# Nanobody variants against a putative endonuclease

The target is a putative endonuclease from Gammaproteobacteria, possibly one domain of it.

Target sequence: MEKEAACQWHLYVIEMANGALYTGITTDVERRLAEHRAGRGAKALRGKGPLQLVYQQAVGDRGEALRLEAGVKRLSAQGKRRWMAERRVKA

Starting nanobody, numbered sequentially along the chain: QVQLVESGGGLVQAGDSLRLSCAASGRLYGLFVMGWFRQAPGKERERVASIIWSDGSTDYADSVKGRFTISRDNAKRTLYLQMNTLKPEDTAVYYCAAIFYNNTRYWGQGTQVTVSS

The predicted pose of the binder on its target:
């Protein structure tokens, strides 16, 4: 069984220089972060550096990742930090 | 490396107050959350209160809301827990924890709080 196939998606959160948070999903967090830092990623992050990766987690298939991303994006910046903190405190 | 040293525990009567302190030393770059946890005999460790270090926002376990207050002094790198109206069920070893964005965690050695009825 090829259970670790290329459909493993991750959710990640990036903090911008001004403290604002960006939520995304990808199959390769390191590659995507490098694209954002080089200005080749999301337009919302251009010129907003330095960028800091402040959260990531494995999720599963793309559908699962999209559902989680939508939920996290609805949260305010403070709400995102509380959501991340709860997951870190419980672990 | 980070070190956490708790103090302020002791034996008190129900209804009394105590104030716990946690002095943090070492490199705090990347510190995300600090908190107080407790573990009573035969029970799993539970979160009591936490504070997000960057903005000071707090969260509490339902069992302590209204009675306990977490606070911090950034300049002294110290975390506090003010415990009012103590009950026998608050009896536990209380631990200070520091949780970093990279998910590294540091714990103190704990301080005993015993509340007699």
């Amino acid at each position: 069984m090829e259970k670790e196939a290329a459909c493993q998606w991750h959710l990640y959160v990036i903090e911008m220089a001004n403290g604002a948070l960006y939520t995304g999903i990808t199959t390769d967090v390191e590659r995507r972060l490098a694209e954002h830092r080089a200005g080749r990623g999301a337009k919302a992050l251009r010129g907003k550096g330095p960028l800091q990766l402040v959260y990531q987690q494995a999720v599963g298939d793309r559908g699962e990742a999209l559902r989680l991303e939508a939920g996290v994006k609805r949260l305010s910046a403070q709400g995102k930090r509380r959501w991340m903190a709860e997951r870190r405190v419980k672990a | 490396q980070v070190q956490l040293v708790e103090s302020g525990g002791g034996l008190v009567q129900a209804g009394d107050s105590l104030r716990l302190s946690c002095a943090a030393s070492g490199r705090l770059y990347g510190l995300f959350v600090m908190g107080w946890f407790r573990q009573a005999p035969g029970k799993e460790r539970e979160r009591v209160a936490s504070i997000i270090w960057s903005d000071g926002s707090t969260d509490y376990a339902d069992s302590v809301k209204g009675r306990f207050t977490i606070s911090r002094d950034n300049a002294k790198r110290t975390l506090y827990l003010q415990m009012n109206t103590l009950k026998p069920e608050d009896t536990a070893v209380y631990y200070c924890a520091a949780i970093f964005y990279n998910n590294t965690r540091y714990w103190g050695q704990g301080t005993q709080v015993t509340v007699s009825s």

All structures and binding outcomes here come from computation, and none is measured.

## N103→Q

Binder N103, in CDR3, packs against the target's helical R88. With N103→Q, the binder is predicted to bind more readily, and this variant becomes the incumbent. Q103 also rests on R88, while binder V33 and F37 lose contact with target A85 and V89. The longer amide may fit the arginine better, but the contacts do not explain the gain.

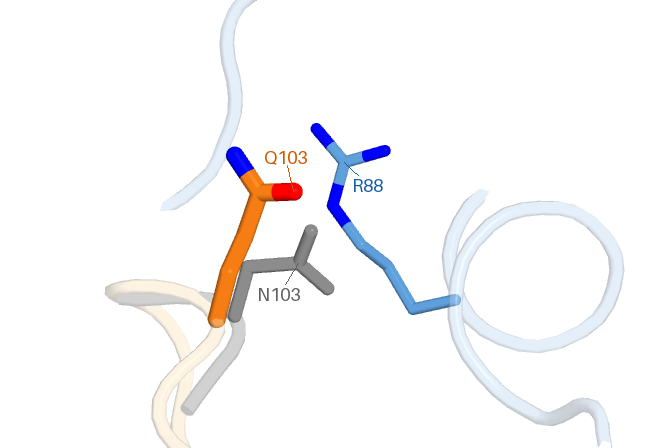
N103→Q beside target R88, with the old side chain gray, the new one orange and target residues blue. These views use one predicted model apiece and draw its polar contacts as dashes; the text goes by what most predictions agree on, which may be fewer bonds.

## D55→Y

Binder D55, in CDR2, only grazes target Q78 and R81. Incorporating D55→Y is expected to reduce affinity sharply, and the model finds no reliable pose. The aspartate may matter for its negative charge near R81 or for shaping the loop.

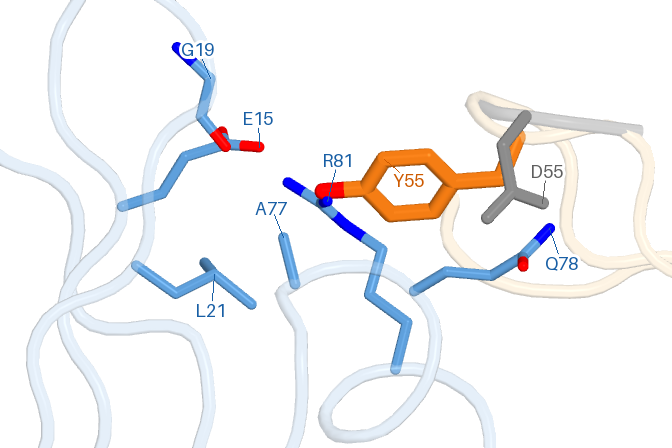
D55→Y overlaid on the incumbent's pose, near target Q78 and R81.

## Y29→E

Binder Y29, in CDR1, hydrogen-bonds to Q52 on a target strand. The replacement is Y29→E, and the predicted hold is far looser, with no dependable placement. Glutamate can accept hydrogen bonds, but it probably cannot stand in for the large, neutral ring.

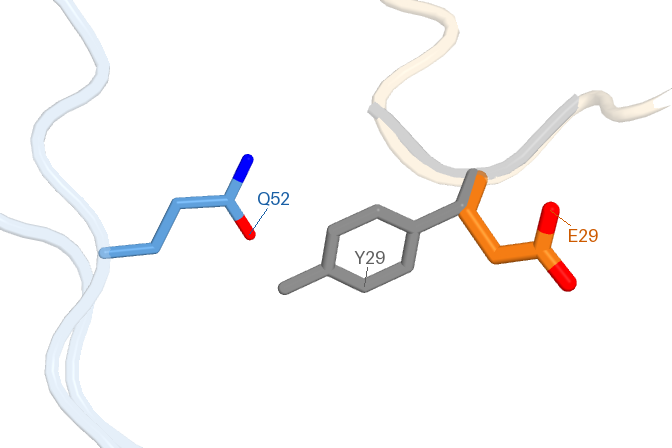
Y29→E overlaid on the incumbent's pose, with target Q52.

## Y29→L/S54→F/D55→S

Binder Y29 hydrogen-bonds to target Q52, while in CDR2, S54 hydrogen-bonds to target R81 and D55 brushes Q78 and R81. This variant's modelled grip is much looser than the incumbent's, and its pose is uncertain. It gives up the hydroxyls at 29 and 54 and the charge at 55 together, so no single replacement can be blamed.

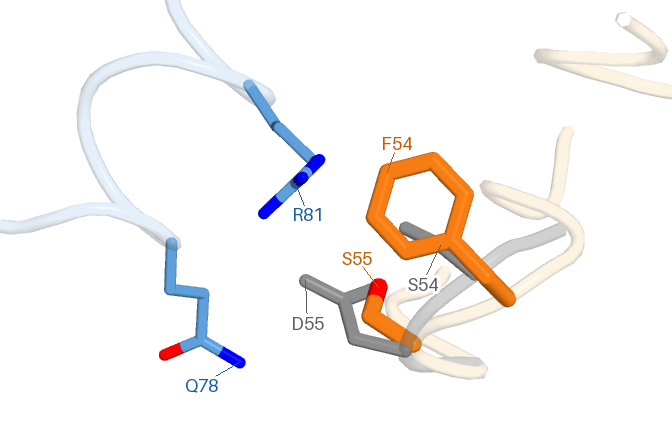
S54→F and D55→S overlaid on the incumbent's pose, with target Q78 and R81.

## S54→A/S57→G/R105→K

Binder S54 hydrogen-bonds to target R81, and S57 skims Q78 and R82. In CDR3, R105 hydrogen-bonds to the target backbone at R88 and K90. With these replacements the binder is predicted to bind more readily, and all three enter the incumbent.

A54 packs against R81, G57 makes no consistent contact, and K105 keeps only the bond to K90. Binder Y29 also loses its bond to Q52. The gain comes despite lost hydrogen bonds, and the contacts do not show which replacement supplies it.

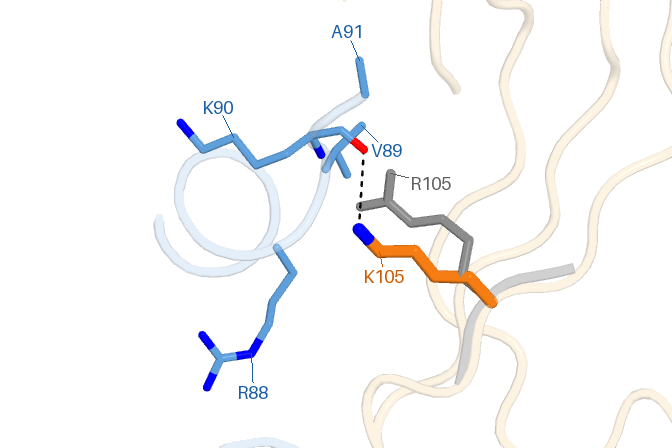
R105→K beside target R88, V89, K90 and A91.

## K105→R

Binder K105 hydrogen-bonds to the backbone of target K90. Incorporating K105→R is expected to leave affinity about the same, so the incumbent keeps lysine. Arginine reaches the backbone of both R88 and K90 without evident benefit. Either long, basic side chain seems to serve, which suggests that the previous gain comes from CDR2.

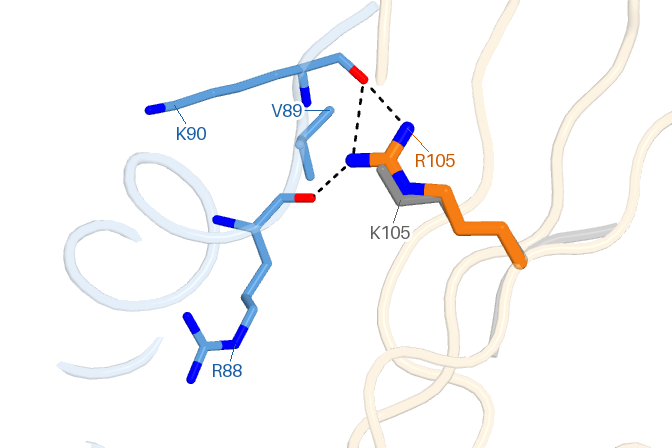
K105→R beside target R88, V89 and K90.

## Y101→S

Binder Y101, in CDR3, lies against V54 on a target strand. Changing it to serine makes the predicted hold far looser and leaves no trustworthy pose. Serine keeps a hydroxyl but lacks the ring, which is probably needed to cover the nonpolar valine.

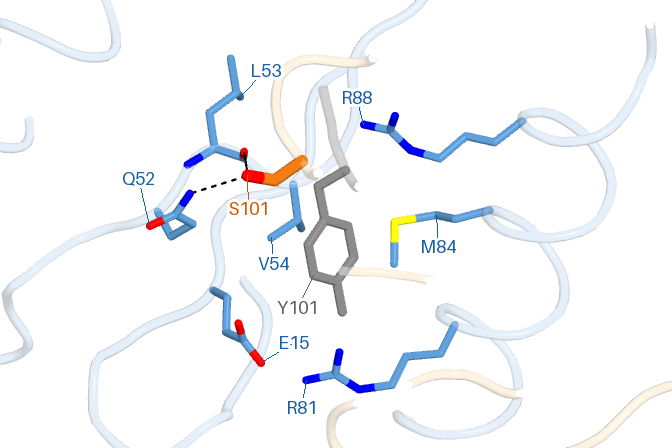
Y101→S with target residues including Q52, V54 and M84.

## D55→G/Q103→N/K105→V

Binder D55 sits at the fringe of target Q78 and R81. In the incumbent, Q103 both packs against and hydrogen-bonds to R88, and K105 bonds to the K90 backbone. The variant's computed grip is much looser, with no settled pose. Valine has no side-chain donor, glycine removes a charge, and asparagine undoes an earlier gain. Any of these could contribute.

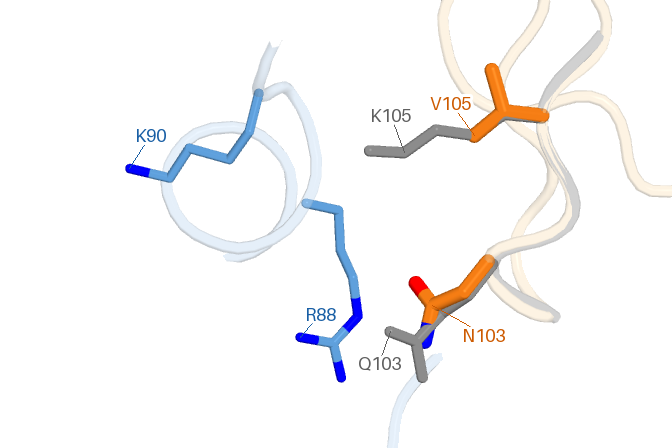
K105→V and Q103→N overlaid on the incumbent's pose, with target R88 and K90.

## Y101→E

Binder Y101 covers target V54. Carrying Y101→E, the binder is predicted to bind far less readily and cannot be placed with confidence. A carboxylate is a poor partner for valine, and the similar result with serine points to the missing ring as the likely cause.

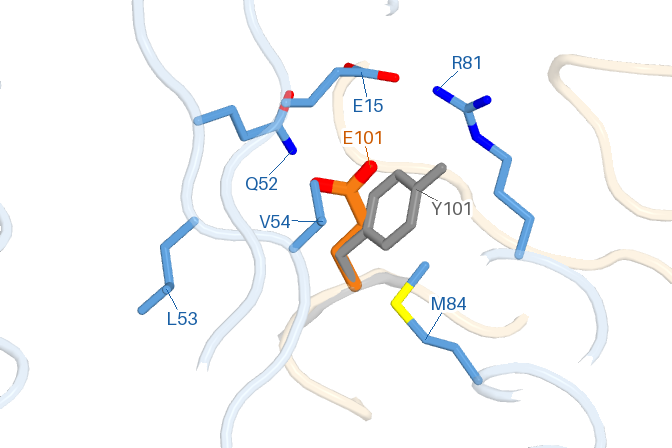
Y101→E overlaid on the incumbent's pose, near target E15, V54 and M84.

## Q103→Y

Binder Q103 lies along target R88 and hydrogen-bonds to it. Incorporating Q103→Y is expected to cut affinity steeply, and no convincing pose emerges. Tyrosine often stacks well on arginine, but here the rigid ring may not fit where the smaller amides do.

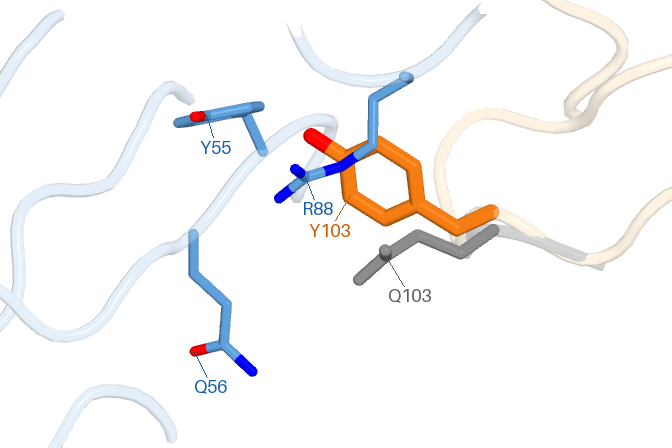
Q103→Y overlaid on the incumbent's pose, with target Y55, Q56 and R88.

## D55→Q

Binder D55 has only glancing contact with target Q78 and R81. The change to glutamine gives a far looser predicted hold and an unresolved pose. Since a polar amide fares as badly as tyrosine, aspartate's charge or short length probably matters more than its sparse contacts suggest.

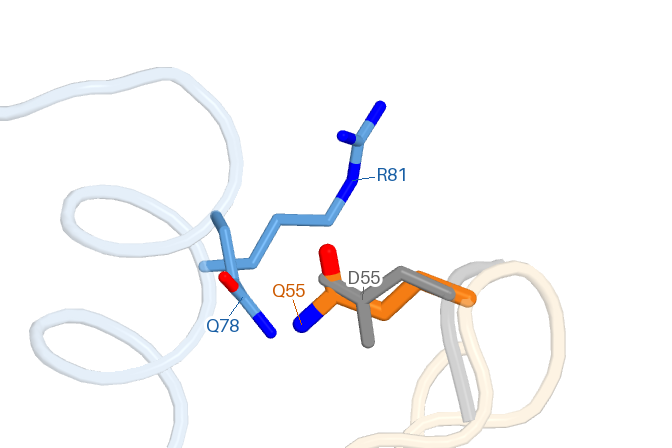
D55→Q overlaid on the incumbent's pose, with target Q78 and R81.

## A54→Y

Binder A54 packs against target R81. The A54→Y variant's modelled grip is tighter than before, and it becomes the incumbent.

Y54 keeps the contact with R81, extends over target G19 and hydrogen-bonds to the backbone of N18. Glycine leaves room for a ring, and the hydroxyl finds a partner in the adjoining loop, which plausibly explains the gain. The earlier variant with F54 carries other replacements, so it says little about rings here.

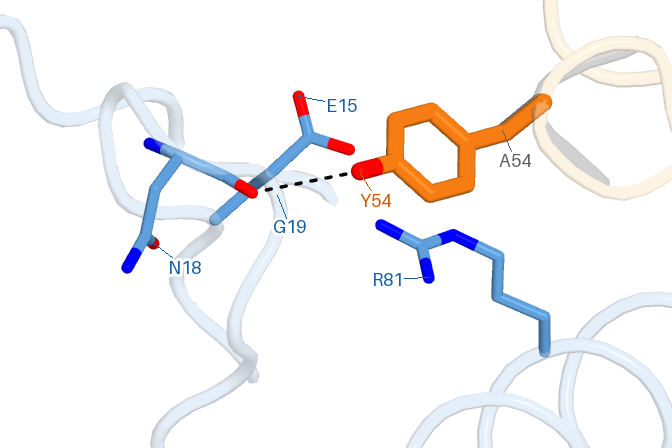
A54→Y beside target E15, N18, G19 and R81.

## F32→D

Binder F32, in CDR1, rests on M84, A85 and R88 along a target helix. With F32→D, the binder is predicted to bind far less readily and has no credible pose. Aspartate could in principle pair with R88, but this patch seems to need a broad nonpolar surface.

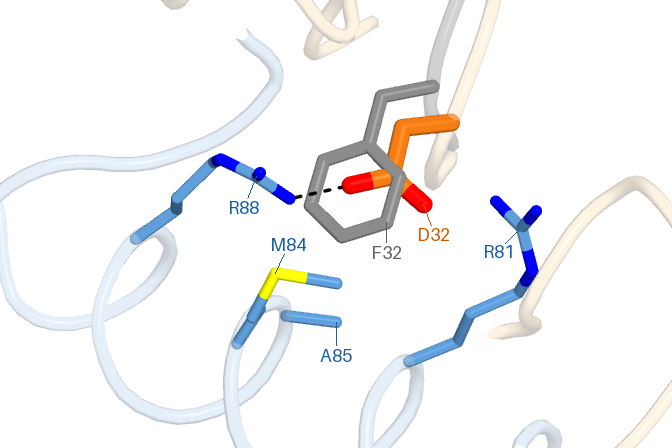
F32→D beside target R81, M84, A85 and R88.

## F32→M/I99→Y/Y101→W

Binder F32 contacts target M84, A85 and R88, while in CDR3, I99 contacts V89 and Y101 contacts V54. Incorporating the three replacements is expected to reduce affinity greatly, and the binder's placement becomes unreliable. All the new side chains offer nonpolar surface, so shape may be the problem, though their effects cannot be separated.

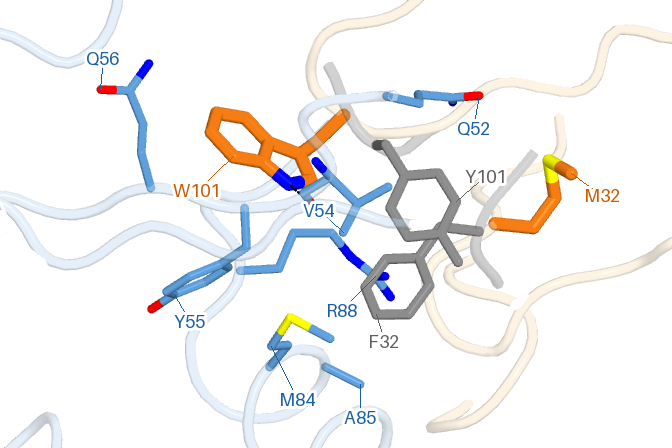
Y101→W and F32→M with target residues including V54, M84, A85 and R88.

## G30→S/F32→T/D55→G

Binder G30, in CDR1, lightly touches target Q52. F32 covers M84, A85 and R88, and D55 borders Q78 and R81. The combined change leaves the predicted hold far looser, without a well-defined pose. Losing F32 or D55 could suffice, judging by the single replacements, so the effect of S30 is unknown.

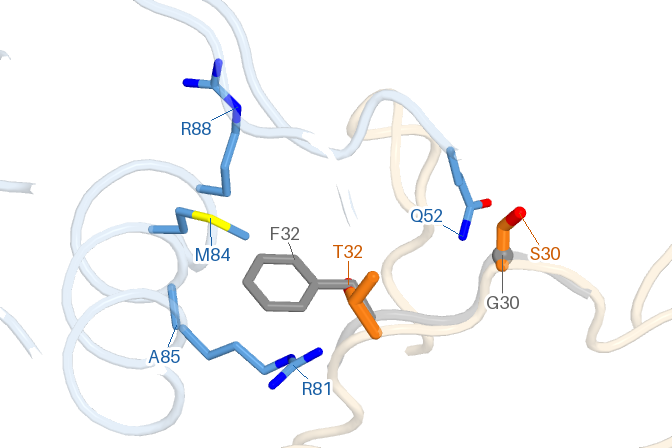
F32→T and G30→S overlaid on the incumbent's pose, near target Q52, M84, A85 and R88.

## Y29→F/I52→L/Y101→D

Binder Y29 now only brushes target Q52. I52, in CDR2, packs against R81 and A85, and Y101 against V54. This variant's computed grip is much looser, and the model cannot place it reliably. Y101→D is the likeliest cause given the serine and glutamate results, but the two conservative replacements are not tested alone.

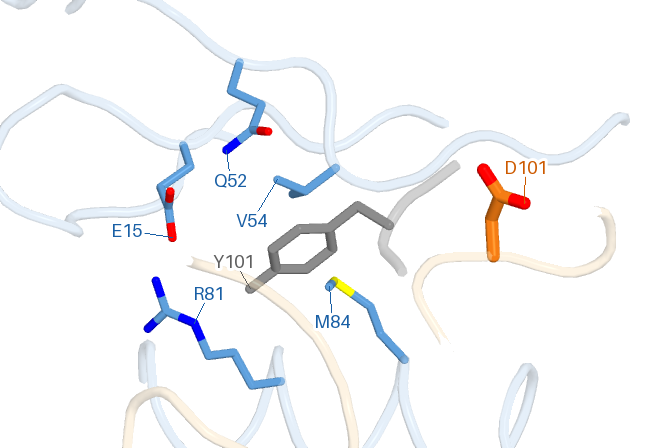
Y101→D overlaid on the incumbent's pose, near target E15, V54 and M84.

## F32→I

Binder F32 spans target M84, A85 and R88. With F32→I, the binder is predicted to bind far less readily, and its pose is in doubt. Isoleucine is nonpolar but smaller and branched, so the helix probably needs the flat reach of the ring as well as its hydrophobicity.

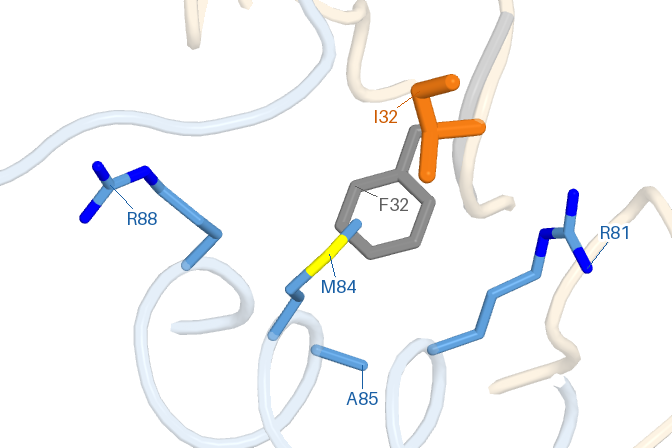
F32→I overlaid on the incumbent's pose, with target R81, M84, A85 and R88.

## Y29→L

Binder Y29 makes marginal contact with target Q52. Incorporating Y29→L is expected to reduce affinity, though the binder keeps a pose. L29 has no lasting target contact, and binder Y54 loses its hydrogen bond to the N18 backbone. Tyrosine at 29 may help position the binding loops, which would also fit the glutamate result.

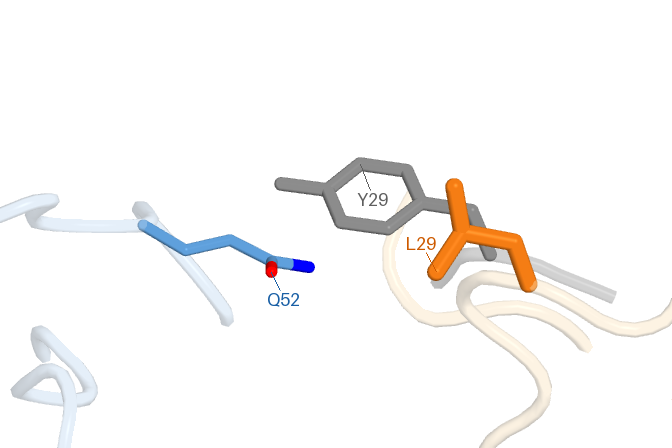
Y29→L beside target Q52.

## The final design

The best design is the incumbent established by A54→Y. Relative to the start it carries S54→Y/S57→G/N103→Q/R105→K. It is predicted to bind far better, and its interface is modelled with confidence.

Final sequence: QVQLVESGGGLVQAGDSLRLSCAASGRLYGLFVMGWFRQAPGKERERVASIIWYDGGTDYADSVKGRFTISRDNAKRTLYLQMNTLKPEDTAVYYCAAIFYNQTKYWGQGTQVTVSS

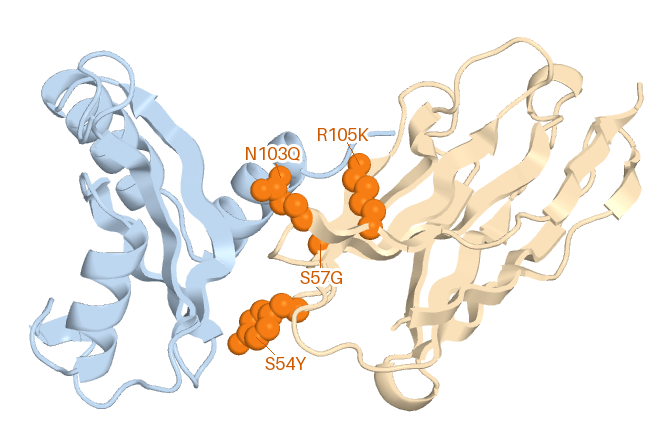
The final complex, with the target pale blue, the binder pale orange and side chains that differ from the start as orange spheres.

## What the target wants

The predictions favor aromatic side chains at the main packing sites: binder F32 over target M84, A85 and R88, Y101 over V54, and Y54 over G19 and R81 with its hydroxyl at the N18 backbone. Beside target R88 they favor glutamine at binder 103. At 105, lysine and arginine serve about equally in bonding to the backbone of the target's terminal loop.

Binder I52 adds packing against target R81 and A85, and the backbone of binder T58 hydrogen-bonds to R82. Binder V33, I99 and framework R47 surround target V89, while framework F37 meets K90 and A91. None of these positions is varied alone, so their preferences remain open.

The predictions argue against smaller or acidic side chains at binder 32 and 101, and against tyrosine at 103. They also favor keeping Y29 and D55: both make little contact in the final design, yet every variant that replaces either is predicted to bind less well.